The target was an SKP1 component dimerisation domain-containing protein from Euplotidae.

Target sequence, possibly a single domain: METSKVSVLTADGKIFEMDPSDALEIAFIRGKMENNDETEEIKLEHVDYSELEKVVQFLHQLQIKPYKMPIPKPLPSDRLEDFIDVQWYIDFIDMPKKDLLKLIRAANFLNIERLFELACAKIGSQIKGMTIEELREFFEIVNDFTNNEEETIMIGKANIYQHEQDSTIAPEQ

Starting minibinder: MSKEEEILFDIVFIQVLLILLKNDKKPEKITKNELLKALKIAQMLINNVGKIDFTEEVLEDFAEIVRKKLKIKIKEKK

Predicted structure:
């Protein structure tokens, strides 16, 4: 009966078994199924068991009641309740920073765009209004660019494209 | 917020995403495509907080600049 389960080897060495209907909703896994015999194991190199479990939960809820798209950019506030219209997703993405960053990476790898947007919005709400030093502490990183490199990279490129938008493609939207 | 601070936010986000990408790879093995995926995450976070809005073309330029910073790390063959 349940002989049609799809087995996926996750990056942490665990076997995740899912219904074929769930596997087909994940384009990366569906592509592997279409190119392989049914007997071959599907391997994910960048997605742990816990992240894949959350992806499947998210996709199931998306079929029941999706939140309204698009998520506004920039975010209108630092509270998800102000722009996510289904509470389940607010509760779902309320997790420790480390888990959230791993989920963002997994969603990006698997091309789950709606999960990617939601998880990025959660991080975005947490960092909205932070100073550069607070951001470095939040992400636990060290700036390894010199001031000259940073200035050259950003001012030269961003000013060109931002100036062009101001003069030709001023937002009518 | 000053223009310089906005640019530093963008650079910090790129560094964060390089760290996320490095979980499984040393910097010298990161391909351009992997770096562009990391920059996509940075772009989404930047857009969410209302910093600079970059086009795909600008992101590719940033990816190339970051790859040159990591120049000893982009080895796709021996």
């Amino acid at each position: 009966m349940e002989t049609s389960k799809v087995s996926v080897l996750t990056a942490d060495g665990k076997i995740f078994e899912m219904d074929p209907s769930d596997a087909l909703e994940i384009a990366f896994i569906r592509g592997k199924m279409e190119n392989n015999d049914e007997t071959e194991e599907i391997k994910l190199e960048h997605v742990d068991y816990s992240e894949l479990e959350k992806v499947v939960q998210f996709l199931h809820q998306l079929q029941i009641k999706p939140y309204k798209m698009p998520i506004p950019k920039p975010l209108p506030s630092d509270r998800l309740e102000d722009f996510i219209d289904v509470q389940w997703y607010i509760d779902f993405i309320d997790m420790p920073k480390k888990d959230l960053l791993k989920l963002i990476r997994a969603a990006n790898f698997l091309n789950i765009e709606r999960l990617f947007e939601l998880a990025c919005a959660k991080i975005g709400s947490q960092i909205k209004g932070m100073t550069i030093e607070e951001l470095r502490e939040f992400f636990e990183i060290v700036n390894d660019f010199t001031n000259n490199e940073e200035e050259t990279i950003m001012i030269g490129k961003a000013n060109i494209y931002q100036h062009e938008q101001d003069s030709t493609i001023a937002p009518e939207q | 917020m000053s223009k310089e601070e906005e640019i530093l936010f963008d650079i910090v986000f790129i560094q964060v995403l390089l760290i996320l990408l490095k979980n499984d790879k040393k910097p010298e093995k990161i391909t351009k495509n992997e770096l562009l995926k990391a920059l996509k995450i940075a772009q989404m976070l930047i857009n969410n907080v209302g910093k600079i809005d970059f086009t795909e073309e600008v992101l590719e330029d940033f990816a190339e600049i970051v790859r040159k910073k990591l120049k000893i790390k982009i080895k796709e063959k021996k």

All structures and binding changes described here were computed by a model, not observed in an experiment.

The first candidate, Ile41→Phe + Phe62→Met, compromised predicted affinity for the target. It put an aromatic ring on the binder's second helix and took one off the third. Neither it nor the starting binder could be placed reliably on the target, so contacts could not explain the loss, and the start remained the working design.

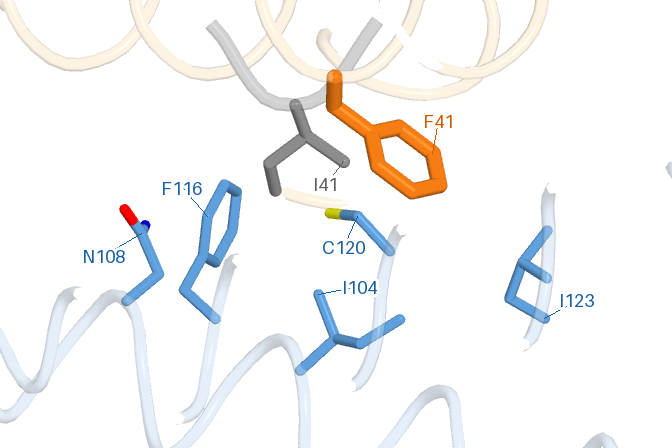
Ile41→Phe near target Ile104, Asn108 and Phe116, with the old side chain in gray, the new one in orange and target residues in blue. These views use one predicted model apiece and draw its polar contacts as dashes; a bond that most other predictions lack is treated as absent in the text.

Lys37→Ala + Ile41→Met + Met44→Ser was worth a look because it impaired modelled binding. All three substitutions sat on the second helix. Shortening two long side chains may have removed useful packing surface, but the binding geometry stayed uncertain. The candidate was dropped.

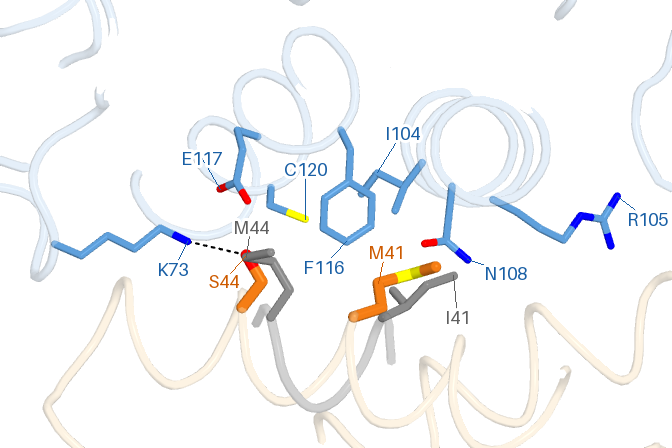
Ile41→Met + Met44→Ser, with target Ile104, Asn108, Phe116 and Cys120.

Carrying Phe9→Met + Lys69→Thr, the binder was essentially unchanged in predicted binding. This time contacts could be read: Met9 on the first helix lay against target Ile132 and Leu135, and Thr69 on the third met target Glu149 and Ile153. They brought no clear advantage, so the working design stayed.

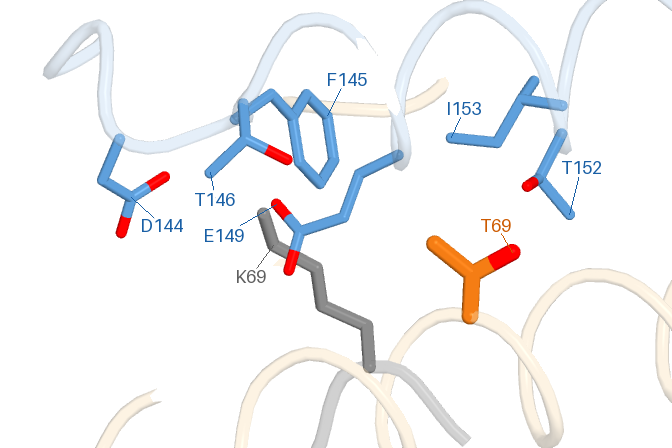
Lys69→Thr, with target Asp144, Phe145, Glu149 and Ile153.

The Leu8→Phe + Phe9→Gly + Val12→Ala variant seemed, in the model, to bind less strongly than the working design and was set aside. It had no dependable placement to interpret, though glycine tends to destabilise helices and may have loosened the first one.

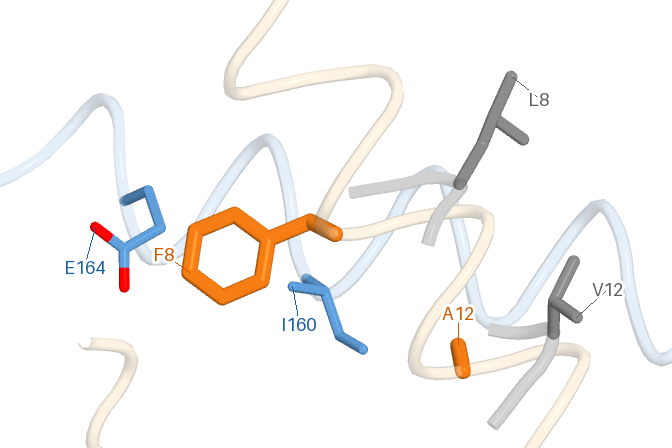
Leu8→Phe + Val12→Ala, with the old binder overlaid on the new pose near target Ile160 and Glu164.

Gln15→Tyr + Asn48→His + Phe62→Met was likely a setback for predicted binding. With a substitution in each helix, it traded two amides for rings and a ring for a flexible chain. Its position on the target was unresolved, leaving the cause unknown, and it was not kept.

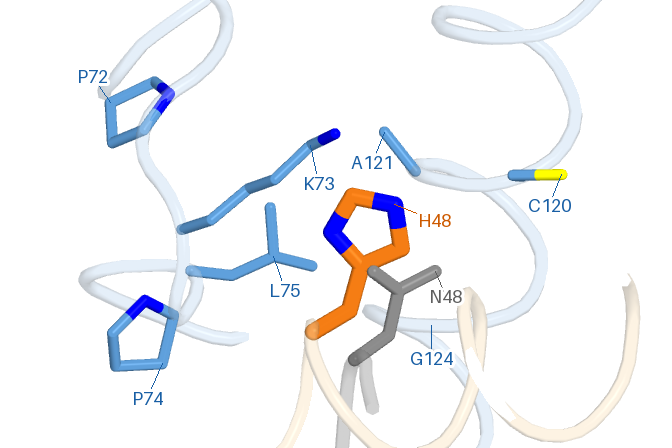
Asn48→His, with target Pro74, Leu75 and Cys120.

The Ile41→Tyr + Val58→Ala substitutions lowered computed affinity and were discarded. They added a bulky aromatic to the second helix and trimmed a hydrophobic side chain on the third. Again, no trustworthy contacts were available to explain the result.

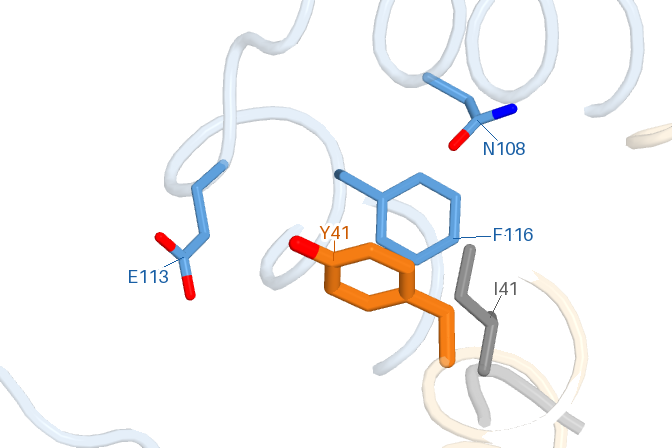
Ile41→Tyr, with the old binder overlaid on the new pose near target Asn108, Glu113 and Phe116.

Leu8→Glu + Asn47→Gln + Lys69→Arg deserved attention because it improved predicted binding. The binder now took up a defined position. On the third helix, Arg69 formed salt bridges with target Asp144 and Glu149, hydrogen-bonded to the Asp144 backbone and rested against target Phe145. Glu8 on the first helix touched target Ile132, while Gln47 on the second only grazed target Lys73 and Pro74.

Arginine's broad, positively charged tip can engage several oxygens at once, which plausibly suited this acidic patch, although its contribution was not isolated. This candidate became the working design.

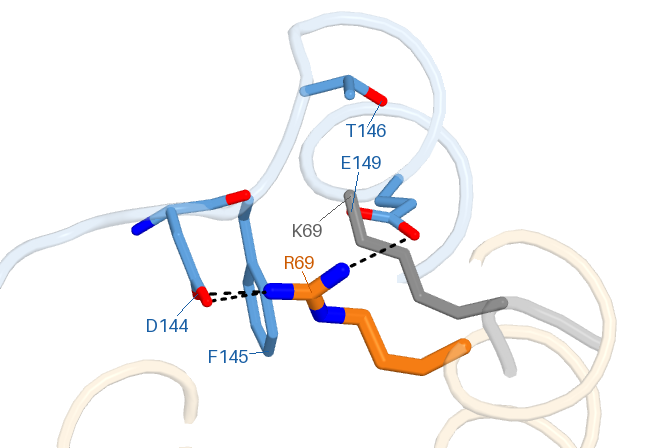
Lys69→Arg, with target Asp144, Phe145 and Glu149.

With Glu6→Arg + Ile7→Gln + Ile19→Lys on its first helix, the binder improved in modelled binding. Ile19 had leaned on target Ile141, whereas Lys19 hydrogen-bonded to the backbone of target Glu140. Position 7 moved from target Met154 and Lys157 to Tyr161, which binder Glu6 had only brushed, and Arg6 found no lasting partner.

Elsewhere, binder Ile11 picked up target Met154 and binder Ile65 reached target Lys157, while some contacts lapsed, including a hydrogen bond from binder Gln15 to target Asn143. Offering a donor to the exposed loop backbone may have helped offset those losses. All three substitutions were carried forward.

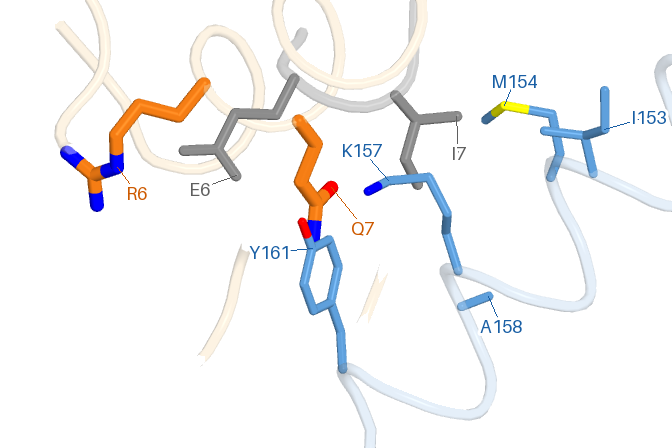
Glu6→Arg + Ile7→Gln, with target Met154, Lys157 and Tyr161.

The Val49→Ile + Gly50→Val variant appeared, by prediction, to bind far more strongly than the working design and replaced it. At the end of the second helix, Val49 had contacted only target Ile127. Ile49, a carbon larger, reached target Gly124, Lys128 and Leu135 as well. Val50 in the adjoining loop just skimmed target Pro74, as glycine had.

The first helix also changed partners: binder Ile11 and Ile14 gained target Phe145, while binder Phe9 and Val12 let go of target Leu135. Better filling of a hydrophobic hollow seemed a reasonable explanation, though a stiffer loop could also have contributed.

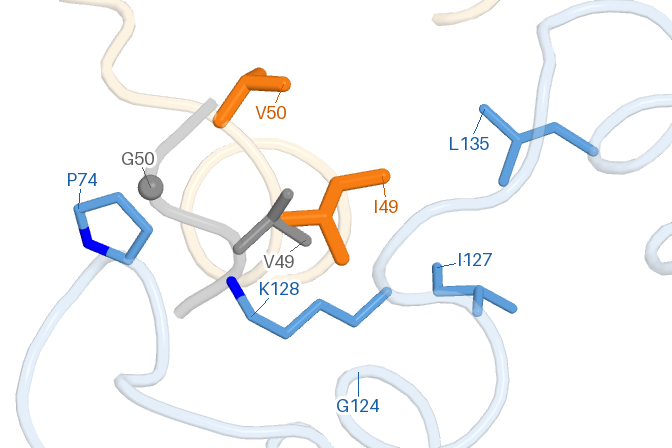
Val49→Ile + Gly50→Val, with target Pro74, Gly124, Ile127, Lys128 and Leu135.

Phe9→Ser + Asp24→Ile + Asn48→Glu was predicted to be a major setback and was rejected. On the first helix, Phe9 had covered target Ile132 and Asp24 had formed a salt bridge with target Arg105. On the second, Asn48 had made a backbone-to-backbone hydrogen bond with target Leu75 and also bonded to the backbone of target Cys120.

The variant could no longer be placed with confidence. Each change might have hurt: serine offers little hydrophobic surface, isoleucine has no charge, and glutamate lacks asparagine's side-chain hydrogen-bond donor.

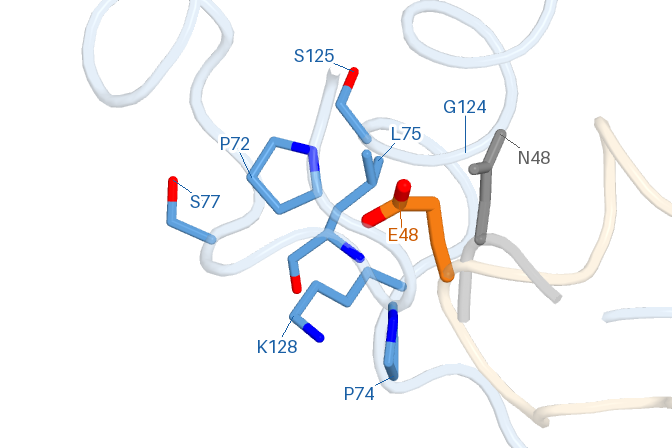
Asn48→Glu, with the variant overlaid on the earlier pose near target Pro74, Leu75 and Gly124.

The Val12→Ile + Ile14→Met + Gln47→Val substitutions reduced expected affinity and were not retained. On the first helix, Ile12 kept target Ile132 and added Arg136, while Met14 met the same target Phe145 and Ile153 as before. Position 47 stayed at the fringe of the interface. Binder Gln15 lost its packing against target Arg136, perhaps crowded by Ile12, but such similar contacts explained little.

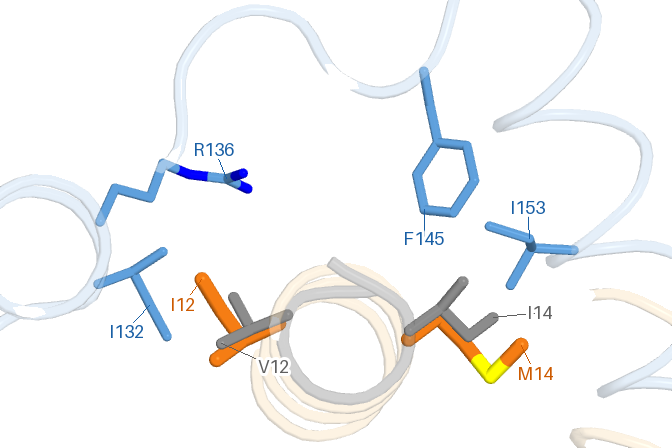
Val12→Ile + Ile14→Met, with target Ile132, Arg136, Phe145 and Ile153.

Gln15→Glu + Lys51→Tyr + Asp61→Val merited a look because it severely impaired computed binding. On the first helix, Glu15 turned a hydrogen bond with target Arg136 into a salt bridge, and loop residue Tyr51 sat on target Pro74 as lysine had. On the third helix, Val61 touched target Ile160 but gave up aspartate's salt bridge to target Lys157.

Like charges also drew together, binder Arg6 near target Lys157 and binder Glu57 near target Glu164. These electrostatic costs may have outweighed the new ion pair. The working design stood.

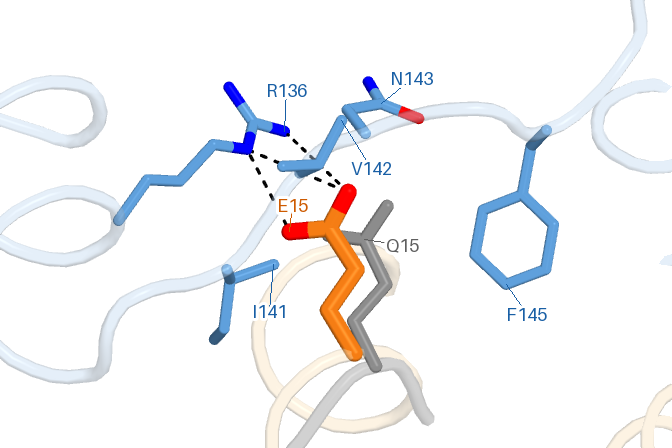
Gln15→Glu, with target Arg136, Ile141, Asn143 and Phe145.

Carrying Arg6→Lys + Ile49→Val + Lys77→Glu, the binder was greatly impaired in predicted binding. Lys6 lay on target Tyr161, as Arg6 by then did, and position 77 in the tail had no steady partner in either form. Val49 kept target Gly124, Ile127 and Lys128 but fell short of Leu135, which binder Phe9 picked up instead.

This supported the idea that isoleucine's extra reach mattered, although the accompanying substitutions prevented a clean verdict. None was kept.

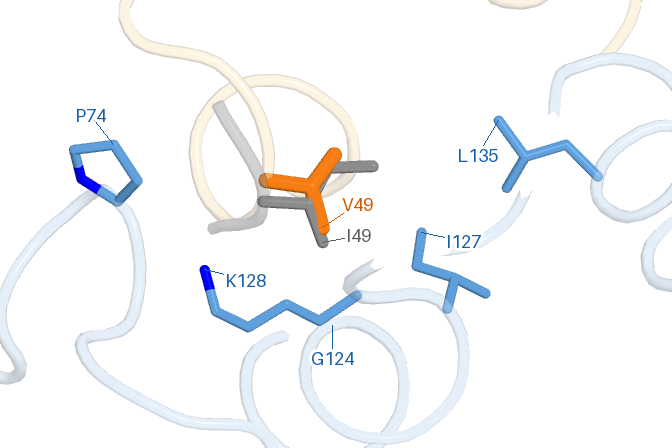
Ile49→Val, with target Gly124, Ile127, Lys128 and Leu135.

The model suggested that the Val12→Glu + Leu20→Asp + Arg69→Val variant bound far less strongly than the working design. Val12 had contacted target Ile132, the Leu20 backbone had hydrogen-bonded to target Arg105, and Arg69 had engaged target Asp144, Phe145 and Glu149. The candidate had no reliable binding position and was abandoned. Placing acids on the first helix's hydrophobic face while removing the arginine's salt bridges was a plausible cause.

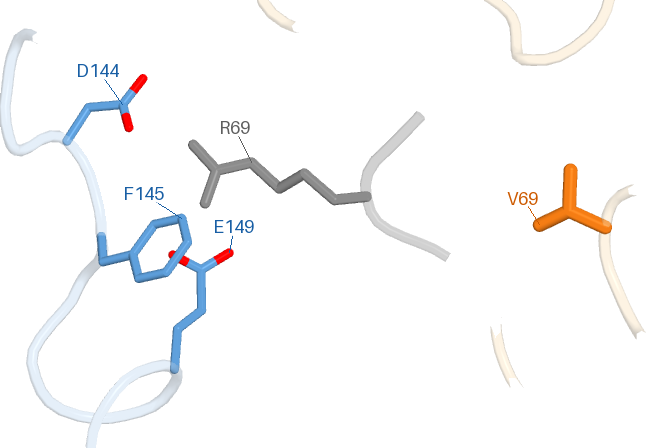
Arg69→Val, with the variant overlaid on the earlier pose near target Asp144, Phe145 and Glu149.

Lys37→Ala + Asn48→Thr, both on the second helix, was likely a step back in modelled binding. Lys37 had hydrogen-bonded with target Asn108 and Asn111, whereas alanine scarcely reached Asn108. Thr48 preserved the contacts with target Leu75 but lost the bond to the target's Cys120 backbone. Binder Lys40 took up target Asn108 and binder Glu34 met target His46, apparently without making up the difference, so the candidate was dropped.

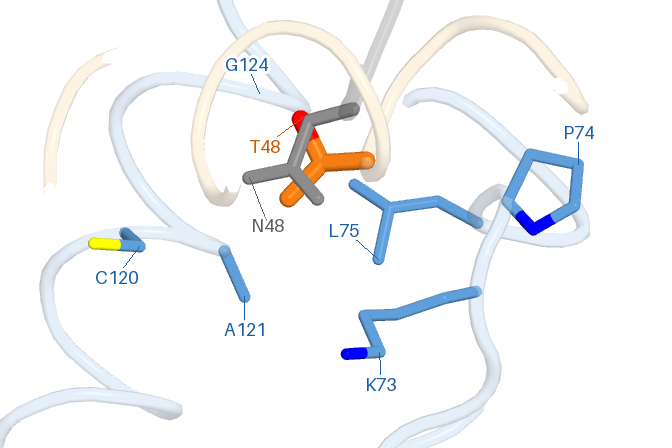
Asn48→Thr, with target Pro74, Leu75 and Cys120.

The Val12→Leu + Asn23→Glu + Leu45→Tyr substitutions boosted predicted affinity. On the first helix, Leu12 held target Ile132 and extended to Leu135, and Glu23 formed a salt bridge with target Arg105 where asparagine had lacked a steady partner. On the second, Tyr45 retained leucine's contacts with target Cys120, Ile123 and Phe139 and added Ile104. Binder Ile41 also gained target Asn108.

Each substitution added a contact while preserving that position's existing ones, so any of them could have helped. This became the working design.

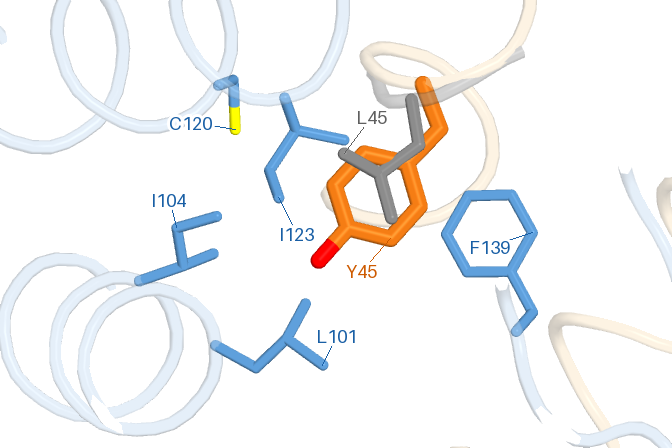
Leu45→Tyr, with target Ile104, Cys120, Ile123 and Phe139.

Arg6→Lys + Tyr45→Arg + Arg69→Asn was worth examining because it sharply weakened computed binding. The swap at position 6, beside target Tyr161, was conservative. However, Arg45 put a charge where tyrosine had occupied a hydrophobic patch, and Asn69 could not replace the salt bridges to target Asp144 and Glu149. Either might explain why no convincing complex emerged, and the candidate was rejected.

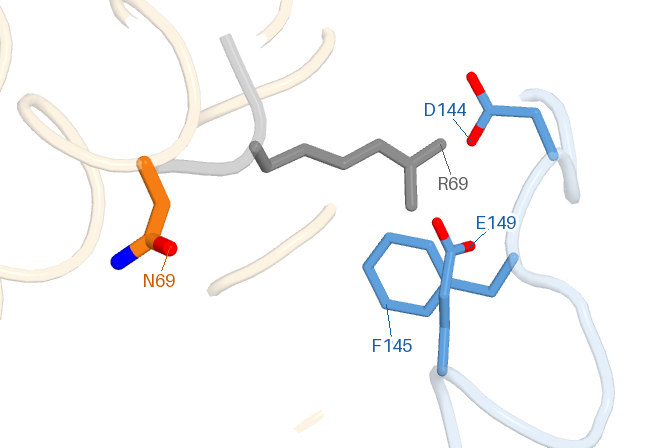
Arg69→Asn, with the variant overlaid on the earlier pose near target Asp144, Phe145 and Glu149.

The best design overall, predicted to bind far better than the start, combined Glu6→Arg + Ile7→Gln + Leu8→Glu + Val12→Leu + Ile19→Lys + Asn23→Glu + Leu45→Tyr + Asn47→Gln + Val49→Ile + Gly50→Val + Lys69→Arg.

Final sequence: MSKEERQEFDILFIQVLLKLLKEDKKPEKITKNELLKALKIAQMYIQNIVKIDFTEEVLEDFAEIVRKRLKIKIKEKK

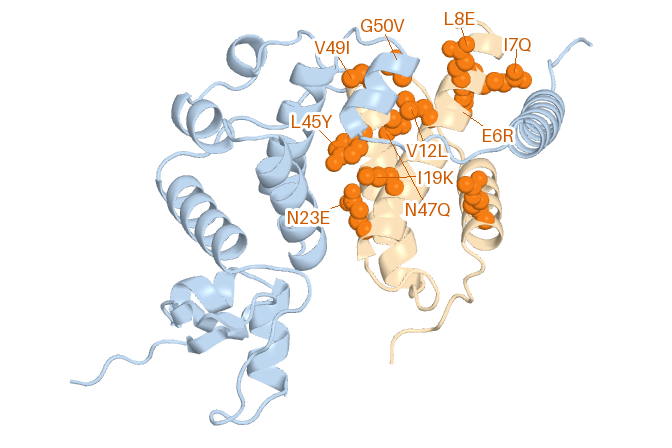
The final complex, with the target in pale blue, the binder in pale orange and side chains that differ from the start as orange spheres.

Because substitutions always came in groups, the preferences of single positions remained inferences. The predictions favored a well-filled hydrophobic centre: isoleucine at binder position 49 against target Ile127 and Leu135, leucine at 12 against target Ile132 and Leu135, and a large uncharged residue such as tyrosine at 45 against target Ile104, Ile123 and Phe139. Binder Ile41 and Met44 extended this surface over target Phe116.

Around that centre, they favored matched polar groups on the binder: arginine at 69 for target Asp144 and Glu149, acids at 23 and 24 for target Arg105, and glutamine at 15 for target Arg136. Lysine at 37 suited target Asn108 and Asn111, while lysine at 19 and asparagine at 48 supplied hydrogen bonds to the target backbone. The predictions disfavored candidates that put charge at binder positions 12 or 45, shortened 37 or 49, replaced Asn48 or Arg69, or brought like charges together across the interface.